# Substitutions in a minibinder against L-ectoine synthase

The starting design, a 74-residue minibinder, laid its first strand alongside a strand of L-ectoine synthase from Bordetella avium.

Target sequence: MIVRNVKDVIGTPDEVRTDTWVSRRVLLKKDKMGFSFHETTIFPGTRTHIHYKNHLEAVWCIEGDGSIETIADGKRYDLGPGVVYALNEHDEHWLCGGKEPLRVICVFNPPLTGQEVHDADGVYALPQAETA

Starting design: MKFRPYYEELVKDFIELATKKYGLDAMLLENENNPDSAKISISKDGSGGKKFPLKELMKMSDEEIEELIKEVAQ

Predicted structure:
Amino acid sequence: MIVRNVKDVIGTPDEVRTDTWVSRRVLLKKDKMGFSFHETTIFPGTRTHIHYKNHLEAVWCIEGDGSIETIADGKRYDLGPGVVYALNEHDEHWLCGGKEPLRVICVFNPPLTGQEVHDADGVYALPQAETA
Amino acid sequence: MKFRPYYEELVKDFIELATKKYGLDAMLLENENNPDSAKISISKDGSGGKKFPLKELMKMSDEEIEELIKEVAQ
Repeated sequence: MIVRNVKDVIGTPDEVRTDTWVSRRVLLKKDKMGFSFHETTIFPGTRTHIHYKNHLEAVWCIEGDGSIETIADGKRYDLGPGVVYALNEHDEHWLCGGKEPLRVICVFNPPLTGQEVHDADGVYALPQAETA
Repeated sequence: MKFRPYYEELVKDFIELATKKYGLDAMLLENENNPDSAKISISKDGSGGKKFPLKELMKMSDEEIEELIKEVAQ
């Protein structure tokens, strides 16, 4: 049995932040559930174009506002508390934050591993100029 | 001379190449309050993988971009 509080994920390597979202991974592949389970906040005024080629994802919106737009047919759906969407065909989409932070619960199948490169090592870096 | 006049076309081509040819997950990260900070992220397993600033990708050839993608896929 596993019991975790998402508050204990904050500030650990299982909290992953990008320019458009922050994800707190409370269950990962190592937990052997067959899926991973996350609380994610989508920041206001952001747009994320996503194609999860290697995962199916279900998302439950619990707080805030935003939108999702599918690439295949261009349909747009408003997101807010109680809205669920499922990318059951690896659907390529835009996920957009609204005016309030969009807080969601995400399920990934197969699970995320949590073995990702952090910002300091994960951003393409230009060569530094040598001092004369 | 190959130019990419809009980053939207570069993003579409990059994501399609990374996902369809190399089997990676891909994202474009945009913040309306800092549009110059836009980045593409690609990874084998998990979100938030290696990130490439769009401003830098727009300066590169198609061949150079594909080599970046190949490195992540290895």

Binder Ala26, Leu28 and Glu30 formed backbone hydrogen bonds with target His51, His49 and Arg47. Binder Met27 lay against target Trp21, Thr48, Ile50 and Tyr52, while binder Asp25 met the target loop at Tyr52 to Asn54. All structures described here, and every gain, loss or unchanged result, were computed rather than measured.

## Glutamate 30 to asparagine, glycine 48 to histidine

By the model's reckoning, this variant bound more weakly than the starting design. Binder Asn30, shorter and neutral, kept its backbone bond but lost the salt bridge to target Arg47 and the packing against Arg47 and Trp94. Binder His48 reached target Val16 and Gln115, apparently without compensating.

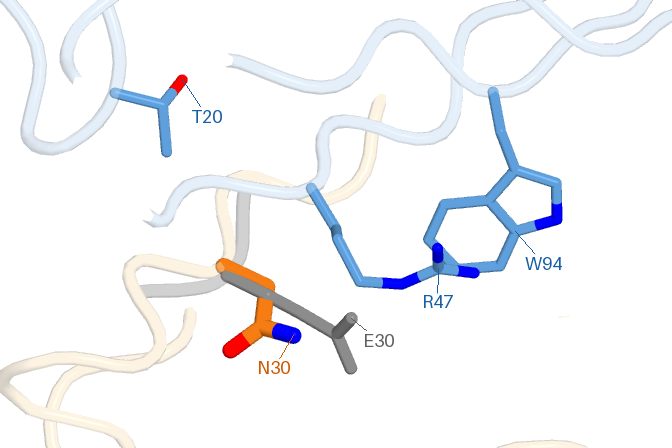
Glutamate 30 (gray) to asparagine (orange), with target Arg47 and Trp94 (blue). Dashes in these pictures mark polar contacts in a single prediction; the description keeps to bonds found in a majority of the models.

## Threonine 19 to methionine, aspartate 25 to valine

Grafting this pair onto the starting design greatly loosened its predicted grip. Binder Met19 added contact with target Lys53, but the nonpolar Val25 could not replace aspartate's hydrogen bonds to target Lys53 and Asn54. Backbone bonds from binder Gly23 and Ala26 also disappeared.

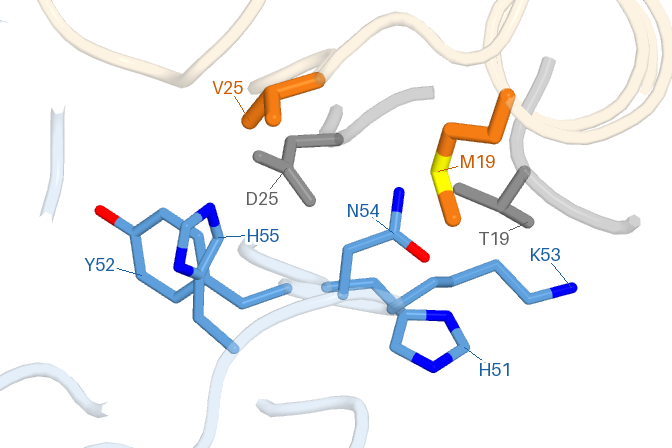
Threonine 19 to methionine and aspartate 25 to valine, with target His51 to His55.

## Methionine 27 to leucine, glycine 48 to tryptophan

With these substitutions, predicted affinity roughly held, and neither was kept. Binder Leu27 no longer reached target Tyr52, while Trp48 covered target Val16, Thr18 and Trp21 and added hydrogen bonds. Gain and loss may have cancelled.

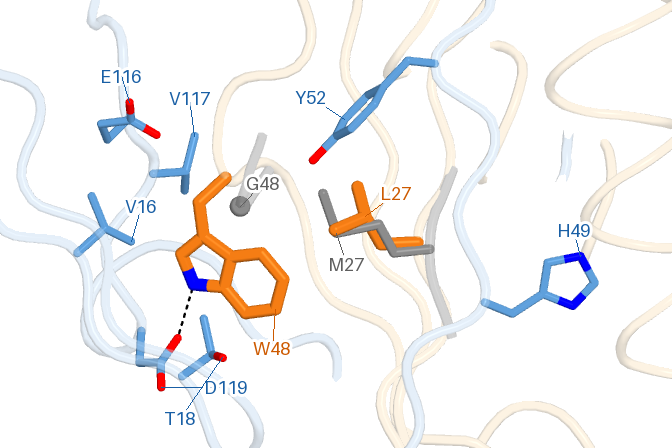
Methionine 27 to leucine and glycine 48 to tryptophan, with target Val16, Thr18 and Tyr52.

## Leucine 29 to glutamate

The model judged this variant a slightly stronger binder, making it the best design so far. Leucine had only rested against target Thr18 and Thr20. Glutamate kept that packing and hydrogen-bonded to both, probably a better match for these polar residues.

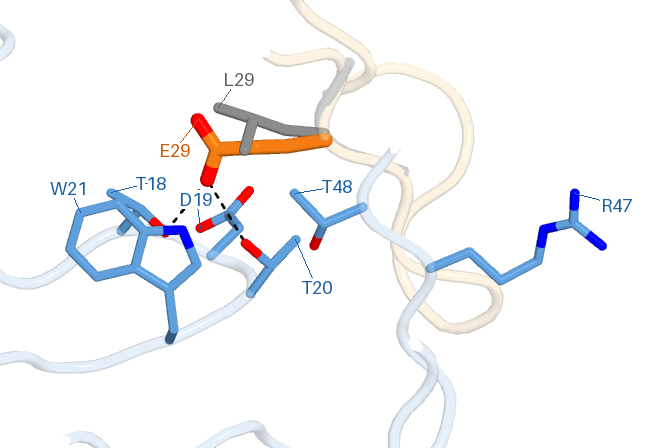
Leucine 29 to glutamate, with target Thr18 and Thr20.

## Aspartate 25 to valine, glycine 46 to leucine

Adding this pair to the best design so far sharply weakened its modelled hold. Binder Asp25 had bonded to target Lys53 and Asn54, and binder Gly46 to target His55. The variant could not be placed reliably, so its contacts were unknown.

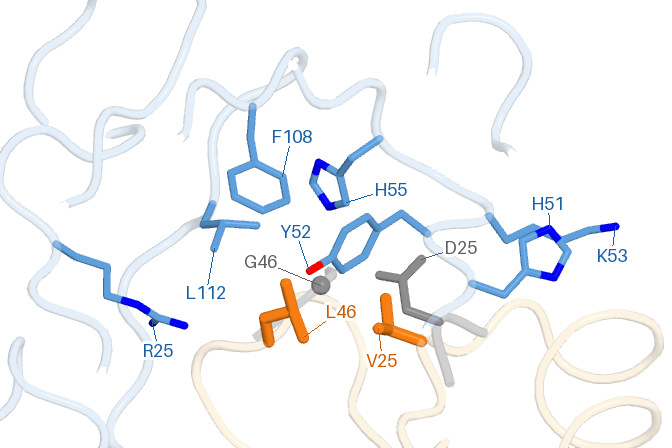
Aspartate 25 to valine and glycine 46 to leucine, with target Tyr52, Lys53 and His55.

## Aspartate 25 to valine

When valine went in alone, predicted affinity fell steeply, and no dependable pose emerged. This substitution was therefore enough to do the damage, plausibly because valine's side chain cannot hydrogen-bond to the target loop's backbone.

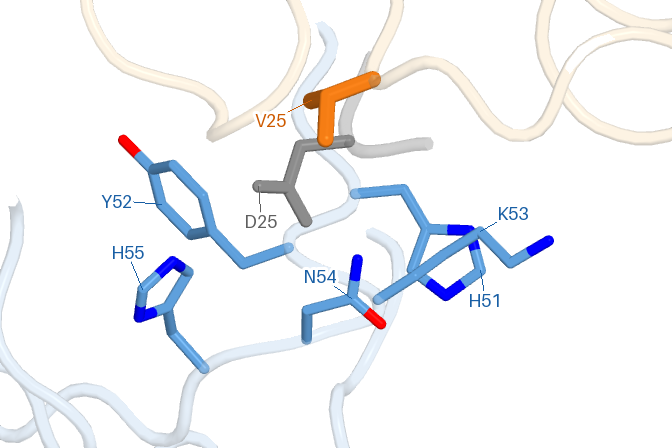
Aspartate 25 to valine, with target Lys53 and Asn54.

## Aspartate 25 to isoleucine

The isoleucine variant was computed to bind far more weakly than the best design so far, and its placement was uncertain. Like valine, isoleucine is nonpolar and branches near the backbone, suggesting the same mismatch with the loop.

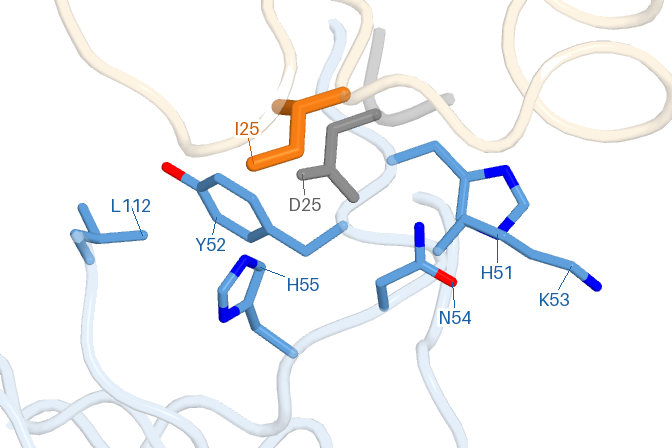
Aspartate 25 to isoleucine, with target Lys53 and Asn54.

## Aspartate 25 to asparagine, leucine 28 to phenylalanine

Introducing this pair improved the predicted grip, and both substitutions were carried forward. Binder Asn25 preserved the bonds to the backbone of target Lys53 and Asn54 and added one to His55, so a negative charge seemed unnecessary. Binder Phe28 met target His49 and Trp94 as leucine had, perhaps fitting their rings better. Neither substitution could be credited separately.

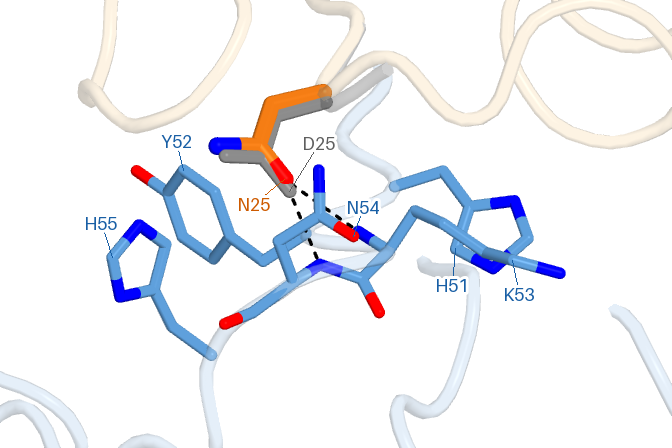
Aspartate 25 to asparagine, with target Lys53, Asn54 and His55.

## Alanine 26 to isoleucine, glutamate 56 to isoleucine

With both isoleucines in place, expected affinity fell. Binder Ile26 added packing against target His49, Ile50 and His51, and binder Ile56 reached target Leu126. However, binder Thr19 lost target His51 and binder Gly23 lost target Asn54, hinting that the added bulk displaced neighbours.

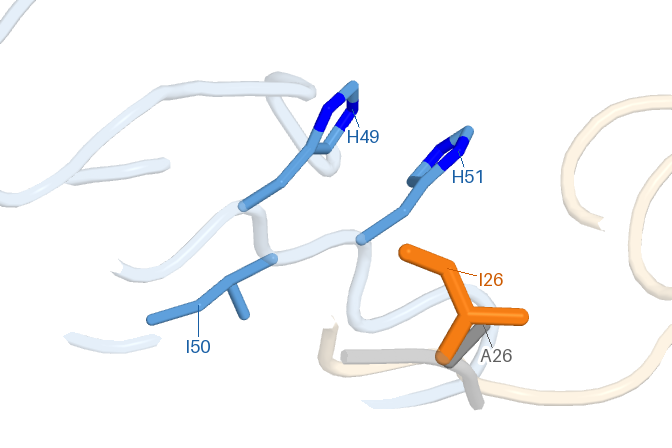
Alanine 26 to isoleucine, with target His49, Ile50 and His51.

## Asparagine 31 to tyrosine, lysine 51 to histidine

In the model, this variant bound much more weakly than the best design so far. Binder Tyr31 kept a bond to target Asp19 and gained packing, while binder His51 made backbone bonds with target Gly122 and Tyr124. These contacts did not explain the decline, though elsewhere binder Glu29 lost a bond to target Trp21.

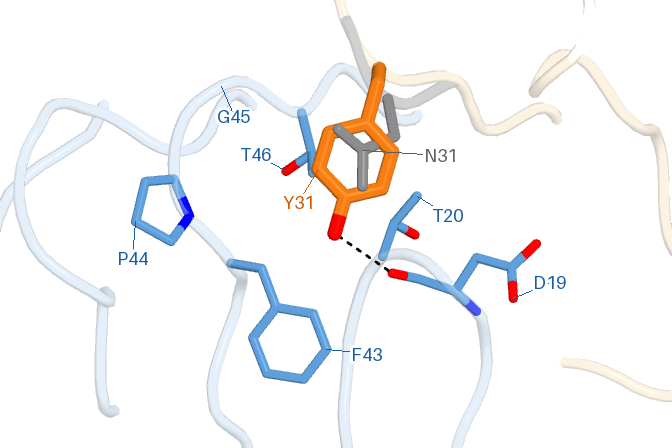
Asparagine 31 to tyrosine, with target Asp19, Thr20 and Thr46.

## Asparagine 31 to tyrosine

Grafting in tyrosine alone also greatly loosened the predicted grip, leaving no trustworthy pose. Asparagine had bonded to the backbone of target Asp19 and touched Thr46, a site that may poorly accommodate a large ring.

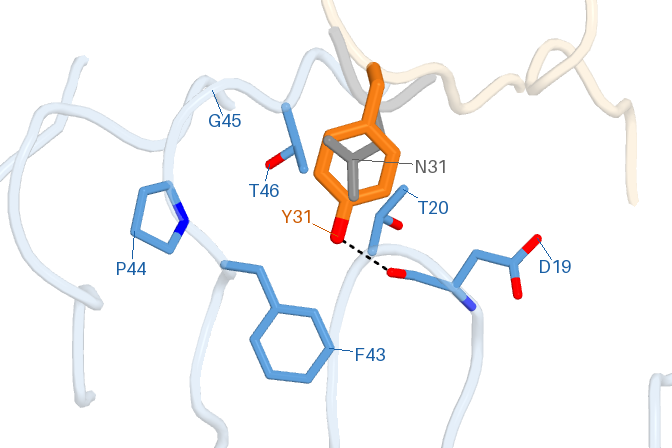
Asparagine 31 to tyrosine, with target Asp19 and Phe43 to Thr46.

## Leucine 10 to alanine, phenylalanine 28 to leucine

When these substitutions went in, computed affinity dropped sharply. Binder Leu28 retained phenylalanine's partners, target His49 and Trp94, and position 10 had no stable target contact before or after. Poorer ring packing or a less well supported first helix could have contributed, but the contacts did not settle the cause.

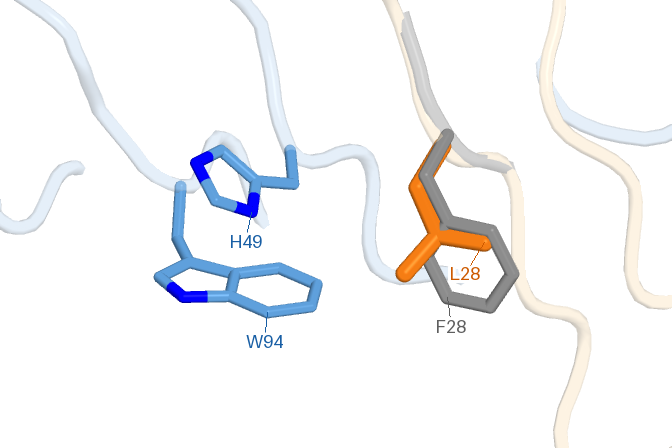
Phenylalanine 28 to leucine, with target His49 and Trp94.

## Asparagine 25 to glutamate, serine 37 to asparagine

The model rated this variant a weaker binder than the best design so far. Binder Glu25 still bonded to the target loop's backbone, and binder Asn37 kept serine's bond to target Asp19. Yet the binder shifted, possibly to accommodate the longer glutamate, and its Phe28 lost packing against target His49.

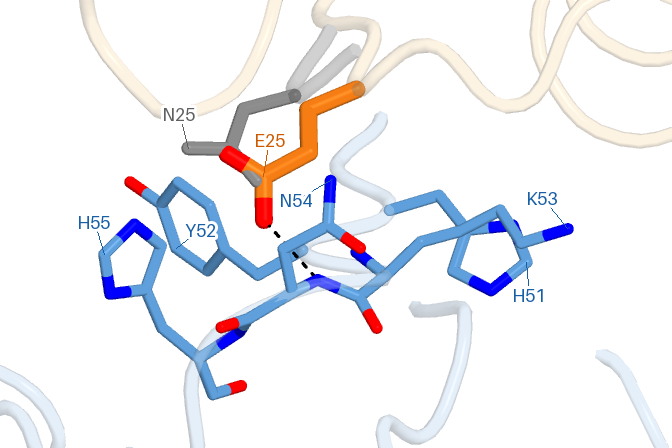
Asparagine 25 to glutamate, with target Tyr52 to His55.

## Tyrosine 7 to glutamate

This substitution left the modelled grip about the same and was not kept. Neither side chain made lasting contact with the target from this position in the first helix, which probably explained the tolerance.

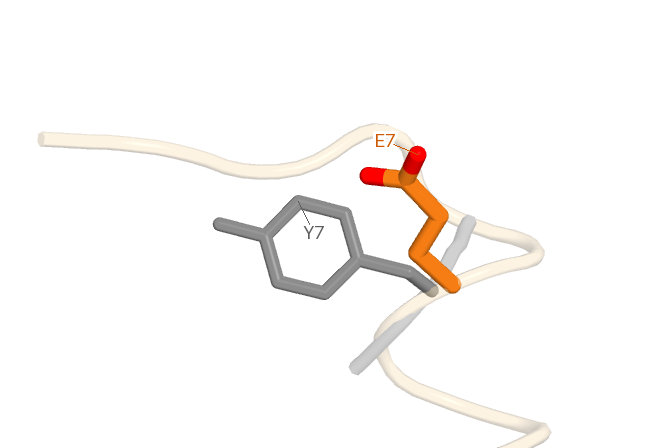
Tyrosine 7 to glutamate, with no target residue near enough to draw.

## Glycine 23 to leucine

With leucine in this binder loop, predicted affinity fell steeply, and the pose was unreliable. Glycine's backbone had bonded to target Asn54. Because glycine adopts conformations difficult for other residues, leucine may have distorted the turn into the first strand.

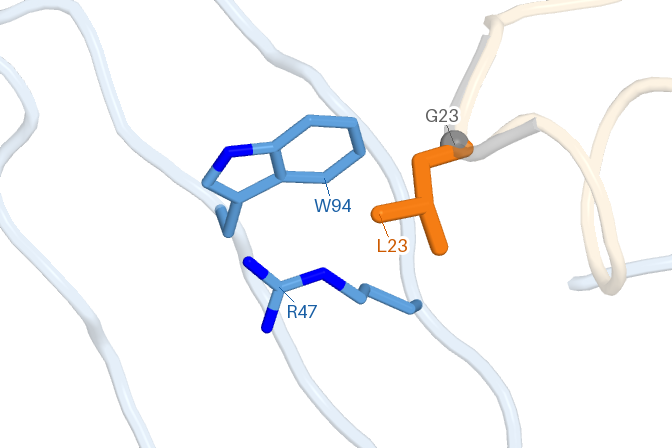
Glycine 23 to leucine, with the old binder overlaid on the new pose, and target Arg47 and Trp94.

## Glutamate 32 to leucine, lysine 51 to arginine

By the model's reckoning, this variant bound slightly more strongly, and it became the best design so far. Binder Leu32 kept the backbone bond and packing with target Gly45. Binder Lys51 had only grazed the target, whereas Arg51 formed a salt bridge with target Glu116. That bridge may have helped, but neither substitution was tested alone.

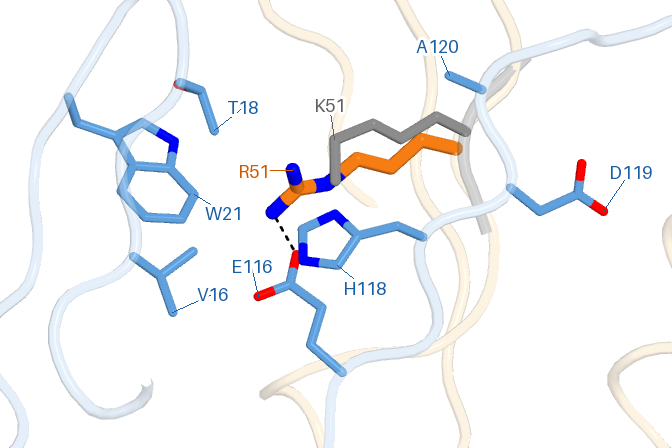
Lysine 51 to arginine, with target Glu116 and Asp119.

## Methionine 27 to asparagine

Placing asparagine here loosened the predicted grip. Methionine had spanned target Trp21, Thr48, Ile50 and Tyr52, but asparagine touched only Ile50. It was probably too short and polar for this largely hydrophobic patch.

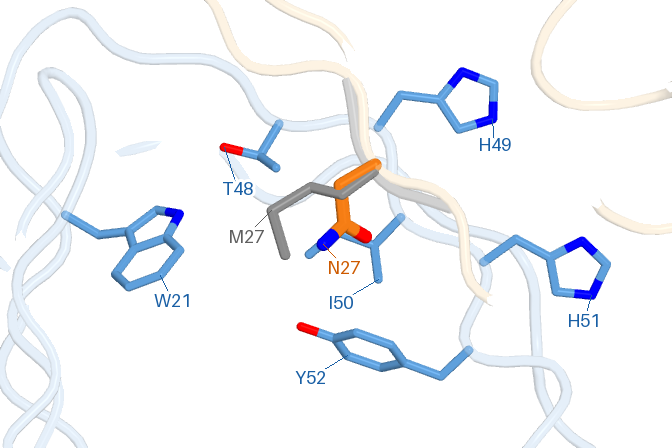
Methionine 27 to asparagine, with target Trp21, Thr48, Ile50 and Tyr52.

## Asparagine 25 to glutamine, phenylalanine 28 to histidine

When this pair went in, expected affinity fell far below that of the best design so far. Binder Gln25 still bonded to the target loop, but binder Gly23 lost its bond to target Asn54. Binder His28 kept its backbone pairing but lost the packing against target His49 and Trp94. Glutamine's length, histidine's polarity or both could have been responsible.

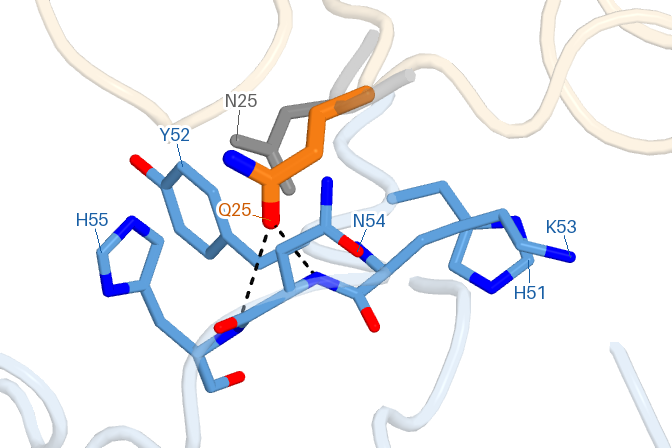
Asparagine 25 to glutamine, with target Tyr52 to His55.

## The final design and what the target wants

Best design overall: MKFRPYYEELVKDFIELATKKYGLNAMFEENLNNPDSAKISISKDGSGGKRFPLKELMKMSDEEIEELIKEVAQ

This design carried Asn25, Phe28, Glu29, Leu32 and Arg51. It was predicted to bind far better than the start, through a confidently modelled interface.

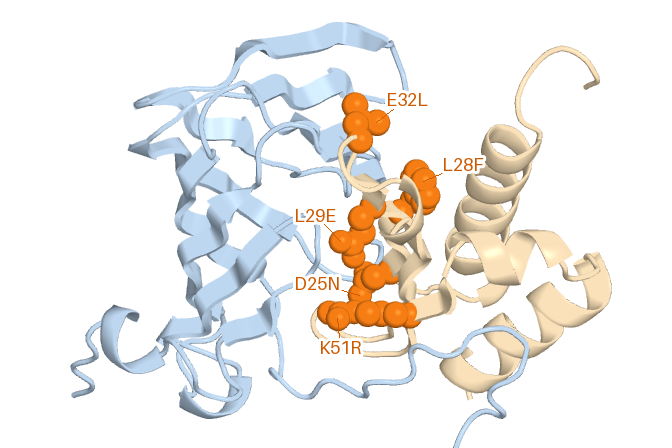
The final complex, with the target pale blue, the binder pale orange and the substituted side chains as orange spheres.

The predictions favored an interface built on backbone pairing along the binder's first strand. At position 25, they preferred a short polar side chain, asparagine or aspartate, bonded to the backbone of target Lys53 and Asn54. Position 27 suited a hydrophobic residue, methionine or leucine, and position 29 slightly preferred glutamate beside target Thr18 and Thr20. Evidence from paired substitutions, and thus less certain, supported binder Phe28 against target His49 and Trp94, and salt bridges from binder Glu30 and Arg51 to target Arg47 and Glu116.

The predictions argued against valine or isoleucine at binder position 25, leucine in place of Gly23, asparagine at 27 and tyrosine in place of Asn31. More tentatively, they disfavored longer polar residues at 25 and extra bulk at 26, where new contacts came with the loss of existing ones.